Designing a Nanobody Against a RelE/StbE Family Toxin

The target is an mRNA interferase toxin of the RelE/StbE family, from a type II toxin-antitoxin system of Rhodobacterales. The site in question comprises its N-terminal loop, the strand that follows and the helical surface beyond.

Target sequence: MTELYSIRFKSSVKKDLRSIPKQDVLRILNALEHLAQDPRPINSKPLTGRDGWRIRVGQYRAIYTINEQEIIIEVVKIGHRKNVYG

The binder is a nanobody of 113 residues, starting as: EVQLVESGGGVVQPGGSLRLSCVASRIISSNYTMAWYRQTPGNQRDWLATIFILDLTGYADSVKGRFTVSRDNAKNTVYLQMNSLRPEDTALYYCRDQTHGYWGQGTLVTVSS

Co-folded model of the target and the binder:
């Protein structure tokens, strides 16, 4: 049986989501739900030079970390592709 | 630690409706992500619906339009309203605290004439 990750959101992500159109927020959250079953889907990549991953959803990116020992995904930032890496 | 107790399962005819409840032992805030899954014998648990932060909701294609997830934070309860039930919806239904990884024990739904 495949282990199912818990998904946590850093408190600042609420602000990130408020700046995004609702239709896109729903697409992003649905994609993040699937990380519970597959923490490294085809539309994800590791970050360069640091721990963490990003998942691509249209023009938006979500930055997250994977803790394989605790089986936790933490979403740390969501934003437009041009701004999310700053 | 949170304990989750599902209820509301039972036997219902095709086309019928049921509302499942998942009561948490501690206050579940709007910052918690809560989900419903179901399982048939010999198969993995299938994701059905999630209520996210800001009370945004998502659904699996197989239940979209028929099932609705909601919550009442004053009662520490998450609901799954199931309409237009089909025999293929027969399963053991689980709620899960997606934020912390805790499962309830499940409630059985049987859709049969």
């Amino acid at each position: 049986m495949t282990e199912l990750y818990s998904i946590r959101f850093k408190s600042s992500v609420k602000k990130d989501l408020r700046s995004i159109p609702k239709q896109d927020v729903l697409r992003i959250l649905n994609a993040l739900e699937h990380l519970a079953q597959d923490p490294r889907p085809i539309n994800s990549k590791p970050l360069t030079g640091r721990d963490g991953w990003r998942i691509r959803v249209g023009q938006y990116r979500a930055i997250y970390t994977i803790n394989e020992q605790e089986i936790i995904i933490e979403v740390v930032k969501i934003g437009h592709r041009k701004n999310v890496y700053g | 630690e949170v304990q989750l107790v599902e209820s509301g399962g039972g036997v219902v005819q095709p086309g019928g409706s049921l509302r499942l409840s998942c009561v948490a032992s501690r206050i579940i805030s709007s910052n918690y992500t809560m989900a419903w899954y179901r399982q048939t014998p010999g198969n993995q648990r299938d994701w059905l619906a999630t209520i996210f932060i800001l009370d945004l909701t998502g659904y699996a294609d197989s239940v979209k339009g028929r099932f609705t997830v909601s919550r009442d934070n004053a009662k520490n309860t998450v609901y799954l309203q199931m309409n237009s039930l089909r025999p293929e919806d027969t399963a053991l239904y689980y709620c899960r605290d997606q934020t912390h990884g805790y499962w309830g024990q499940g409630t059985l739904v049987t859709v049969s004439s």

Binding is judged throughout from computed structures, and neither structures nor outcomes come from measurement. Numbering runs sequentially along each chain and follows no antibody scheme. Each round tests a swap on the current lead, the best design so far.

Round 1 tries Gln98Ser, and the variant's predicted grip is about as tight as before. In the binder's CDR3, Gln98 forms a backbone-to-backbone hydrogen bond with target Ile7 and also bonds to target Glu33. Serine keeps only the backbone pairing, which suggests that this particular bond to Glu33 is dispensable. The starting design remains the lead.

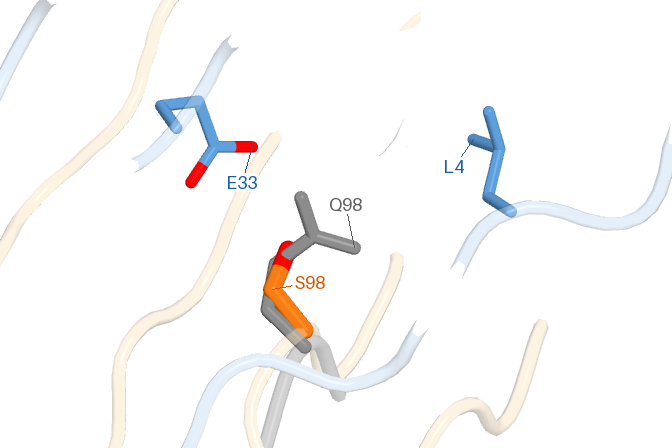
Gln98Ser, with the old side chain in gray, the new one in orange, and target Leu4 and Glu33 in blue. Throughout, dashed lines are the polar contacts of just the one model drawn; the discussion ignores those that don't recur across predictions.

Relative to the current lead, Thr50Leu in round 2 makes the modelled interaction much weaker. Thr50, in CDR2, lies against target Glu33 and hydrogen-bonds to it, whereas the leucine variant cannot be placed reliably. A larger, nonpolar side chain probably crowds the carboxylate while depriving it of a partner.

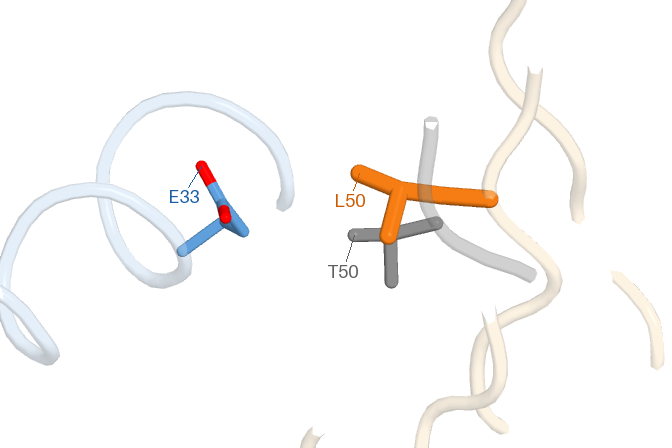
Thr50Leu beside target Glu33.

With Thr99Asn in place in round 3, predicted binding stays level. Both residues hydrogen-bond to target Arg8 through the CDR3 backbone, so the contact apparently accepts either small polar side chain. The lead keeps threonine.

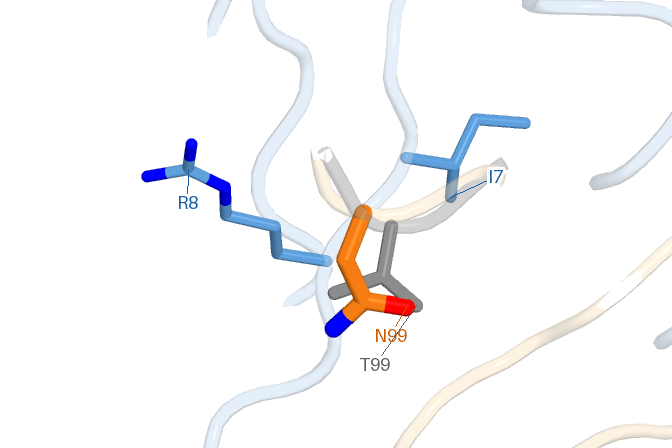
Thr99Asn with target Ile7 and Arg8.

Round 4 tests Thr33Asn, and the computed call is better. In CDR1, Thr33 only grazes target Phe9. Asparagine settles against that ring and hydrogen-bonds to the backbone of target Ile7. Its amide reaches farther than threonine's hydroxyl, plausibly just enough to satisfy the exposed strand. The swap is carried forward.

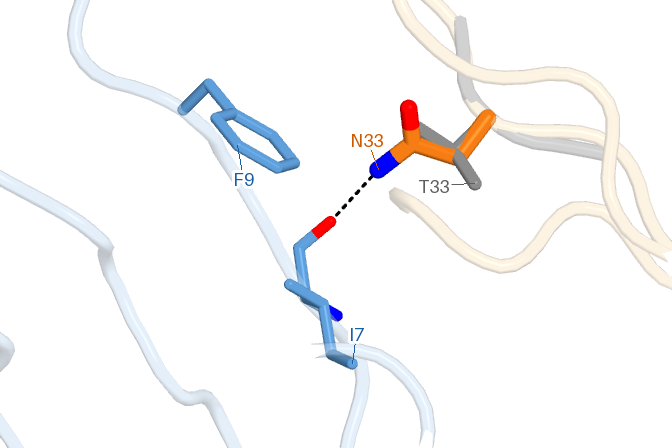
Thr33Asn with target Ile7 and Phe9.

In round 5, Ile28Ser is expected to make for a worse binder. Neither residue at this CDR1 position keeps up contact with the target, yet binder Asn31 loses its hydrogen bond to target Lys14, and binder Trp47 comes away from target His34. Isoleucine may act indirectly, by supporting the loop's shape.

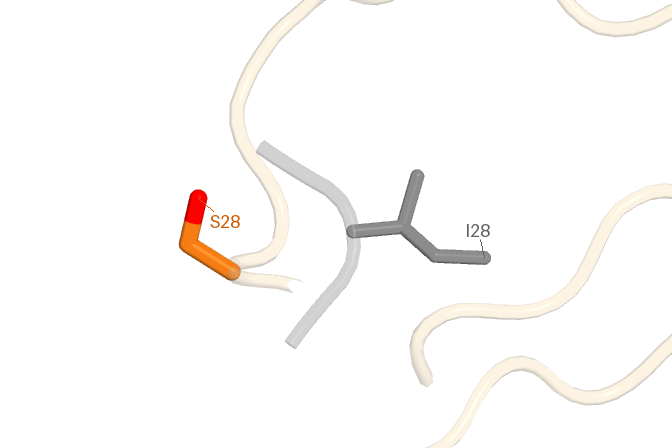
Ile28Ser, with no target residue near enough to draw.

Round 6 flags Leu54Ile as probably looser than the current lead in the prediction. Leu54, in CDR2, rests on target Lys14 and Arg18; isoleucine meets target Leu17 instead. Binder Ile53 loses its own contact with Leu17, although binder Thr50 gains packing on target Glu33. Moving the branch point seems to rearrange the fit even though the side chain is similarly hydrophobic.

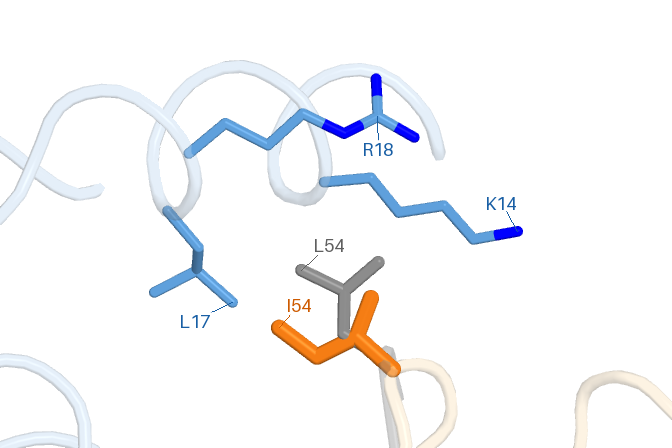
Leu54Ile among target Lys14, Leu17 and Arg18.

The Phe52Met variant of round 7 has a far looser predicted grip. The CDR2 phenylalanine presses against target Leu29 and Glu33, and with methionine no convincing complex emerges. A flexible chain is presumably a poor substitute for a broad, rigid ring against this helix.

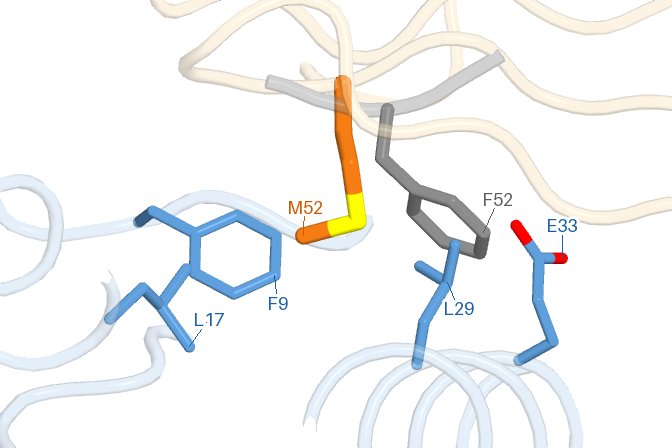
Phe52Met with target Phe9, Leu17, Leu29 and Glu33.

Compared with the current lead, Arg96Phe in round 8 weakens the computed interaction. Arg96, in CDR3, lies along target Leu4 and hydrogen-bonds to the backbone of Leu4 and Tyr5. Phenylalanine preserves the packing, but its ring has no donors for those bonds. The backbone of binder Gly101 also loses its bond to target Ser6. Covering Leu4 does not appear to be enough.

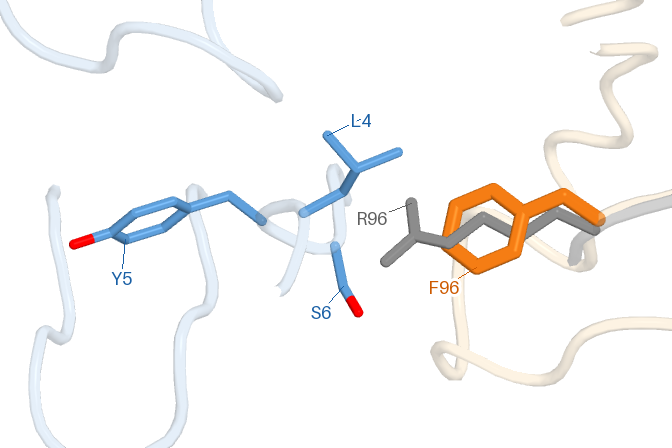
Arg96Phe with target Leu4, Tyr5 and Ser6.

With Arg96Asn in round 9, predicted binding falls. Asparagine can donate hydrogen bonds, but it makes no lasting target contact, probably because it lacks arginine's reach. New packing between binder Gln98 and target Ile7 does not make up the difference.

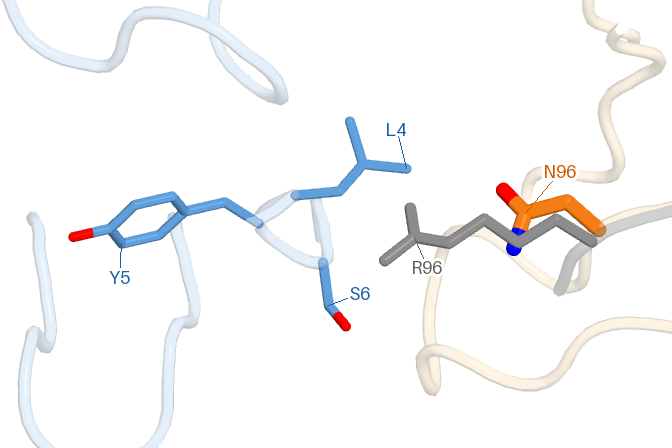
Arg96Asn with target Leu4, Tyr5 and Ser6.

For Leu56Lys in round 10, the computed call is far worse. Leu56, in CDR2, sits on a hydrophobic patch formed by target Val25, Leu26 and Leu29, while the lysine variant finds no dependable placement. The likely cost is that of burying a charge among nonpolar side chains.

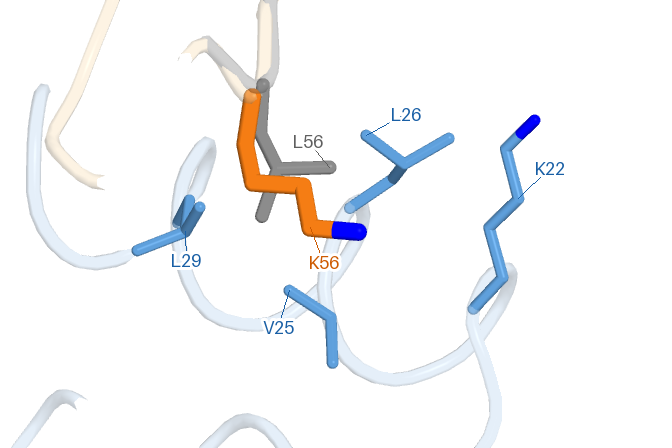
Leu56Lys with target Lys22, Val25, Leu26 and Leu29.

Against this target, Thr99Ile in round 11 makes for a worse predicted binder. In the current lead Thr99 leans on target Arg8; with isoleucine, the arrangement of the complex becomes uncertain. Since asparagine was tolerated earlier, this position may prefer a small polar residue to hydrophobic bulk.

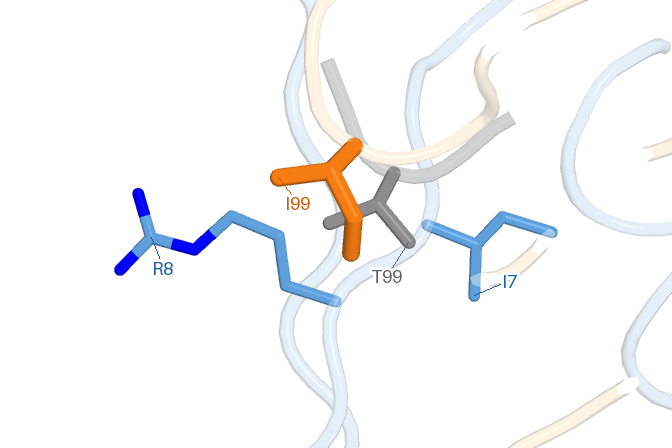
Thr99Ile with target Ile7 and Arg8.

Round 12 flags Arg96Thr as probably much looser than the current lead in the model. No trustworthy pose remains to inspect, but a short, branched threonine seems unlikely to reproduce arginine's bonds to the backbone of target Leu4 and Tyr5.

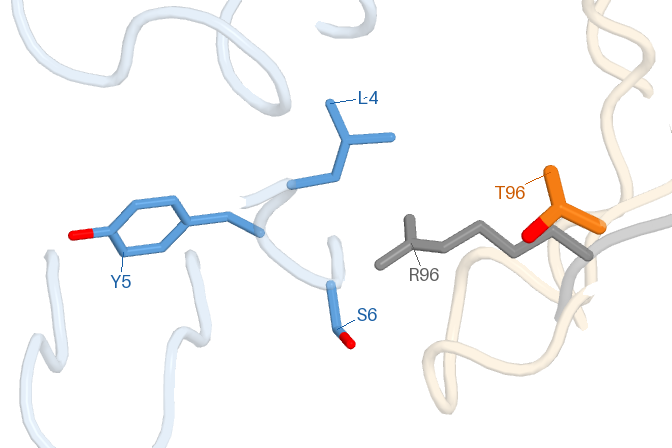
Arg96Thr with target Leu4, Tyr5 and Ser6.

In round 13, the Arg96Tyr variant's predicted grip is far looser than the lead's, and its placement is unresolved. Tyrosine offers length and a hydroxyl, but its rigid ring may be unable to aim that donor at the target backbone as arginine does. The contacts do not explain why tyrosine and threonine fare worse than phenylalanine and asparagine.

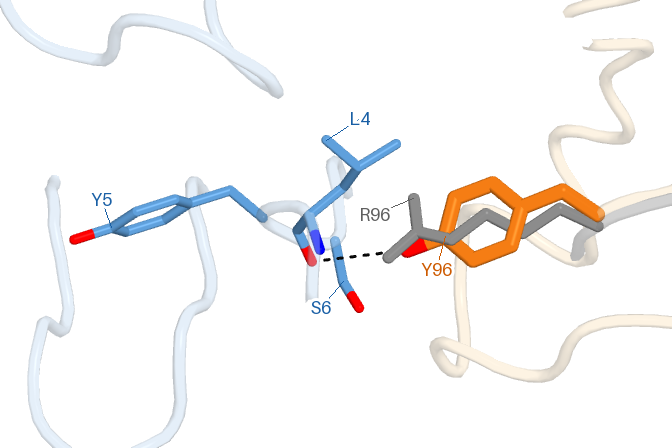
Arg96Tyr with target Leu4, Tyr5 and Ser6.

Relative to the current lead, Asn31Asp in round 14 makes the modelled interaction stronger. The hydrogen bond from this CDR1 position to target Lys14 becomes a salt bridge. Aspartate has nearly the shape of asparagine, and its charge plausibly outweighs the lost packing between binder Ile53 and that lysine. The lead now carries Asn31Asp + Thr33Asn.

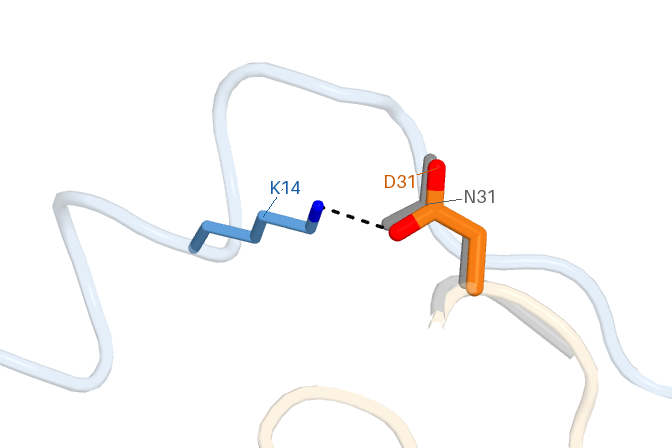
Asn31Asp beside target Lys14.

With Gly58Glu in place in round 15, predicted binding falls sharply. Gly58, in CDR2, has no persistent target contact, and the glutamate variant yields no reliable complex. One possibility is that a carboxylate is unwelcome near the target helix bearing nonpolar Leu29 and acidic Glu33.

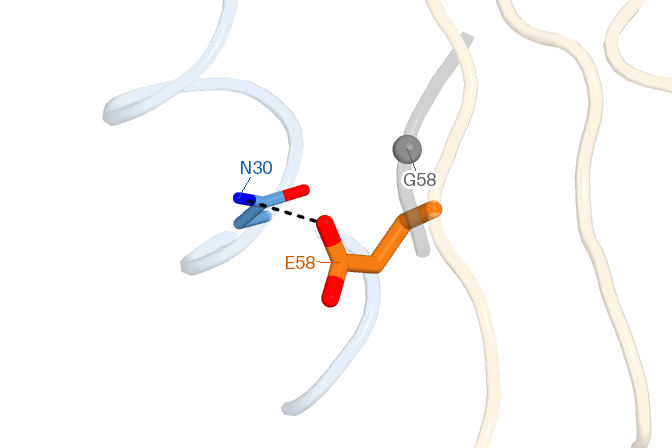
Gly58Glu beside target Asn30.

Round 16 tests Gln98Arg, and the computed call is far worse. Arginine packs against target Glu33 and forms a salt bridge with it, but glutamine's backbone pairing with target Ile7 disappears. Binder Tyr37, Leu54 and Leu56 also lose contact with target Leu4, Leu17 and Leu26, respectively. Accommodating the long side chain seems to shift the whole binder, at a cost the new charge pair cannot repay.

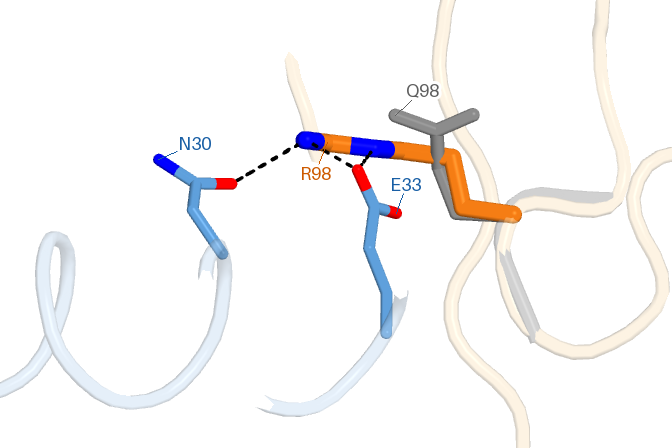
Gln98Arg with target Asn30 and Glu33, the old binder overlaid on the new pose.

In round 17, Gly58Tyr is expected to make for a much worse binder. Tyrosine reaches target Asn30, which glycine does not, but binder Arg96 loses its bond to the backbone of target Tyr5. The large ring may nudge the binder out of alignment, so that a local gain brings a loss elsewhere.

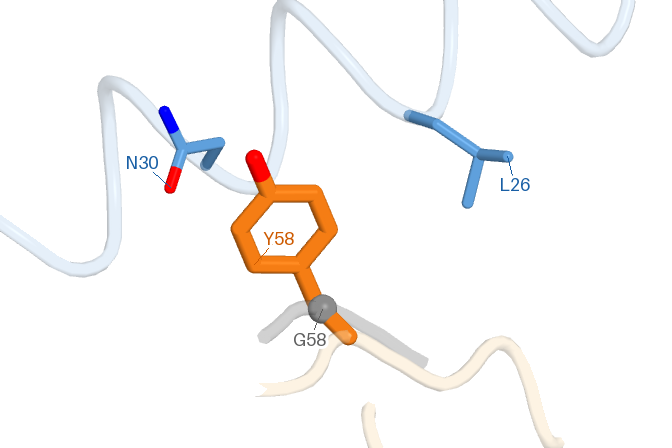
Gly58Tyr with target Leu26 and Asn30.

Round 18 flags Gly58Ile as probably far tighter than the current lead in the prediction. Where glycine offered no side chain, isoleucine nestles against target Leu29, Asn30 and Glu33. Binder Ile53 regains packing on target Lys14 and binder Gln98 adds packing on target Ile7, while binder Phe52 and Leu56 give up target Glu33 and Leu26, respectively. Taken with glutamate and tyrosine, this suggests a gap suited to a medium-sized nonpolar residue. The swap is kept.

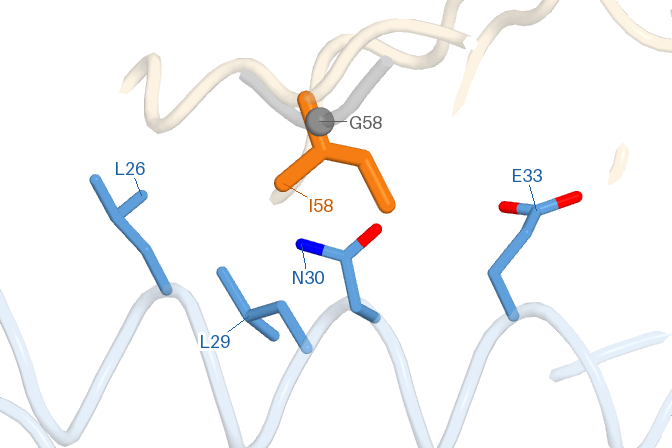
Gly58Ile with target Leu26, Leu29, Asn30 and Glu33.

The best design overall is Asn31Asp + Thr33Asn + Gly58Ile. It is predicted to bind far better than the starting nanobody, and its interface is modelled with confidence.

Final sequence: EVQLVESGGGVVQPGGSLRLSCVASRIISSDYNMAWYRQTPGNQRDWLATIFILDLTIYADSVKGRFTVSRDNAKNTVYLQMNSLRPEDTALYYCRDQTHGYWGQGTLVTVSS

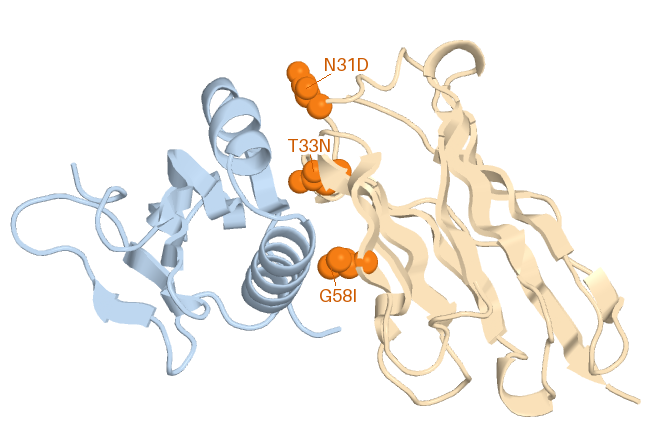
The whole final complex, with the target in pale blue, the binder in pale orange and the side chains of Asn31Asp + Thr33Asn + Gly58Ile as orange spheres.

Along the target's N-terminal loop and strand, the predictions favor hydrogen bonds involving the backbone. On the binder, that means a long arginine at 96, an amide at 33, and residues at 98 and 99 that preserve main-chain bonding, with framework Tyr37 and Trp103 covering target Leu4. On the helical surface, they favor closely fitted hydrophobic residues from CDR2: Phe52, Ile53, Leu54, Leu56 and Ile58. The target's charges have partners too, with binder Asp31 facing Lys14 and binder Trp47 and Thr50 bonding to Glu33.

The predictions disfavor lysine at binder position 56, glutamate or a large ring at 58, hydrophobic bulk at 50 or 99, and arginine at 98. They also argue against replacing Arg96, reshaping Phe52 or Leu54, or treating Ile28 as expendable because it makes no direct contact.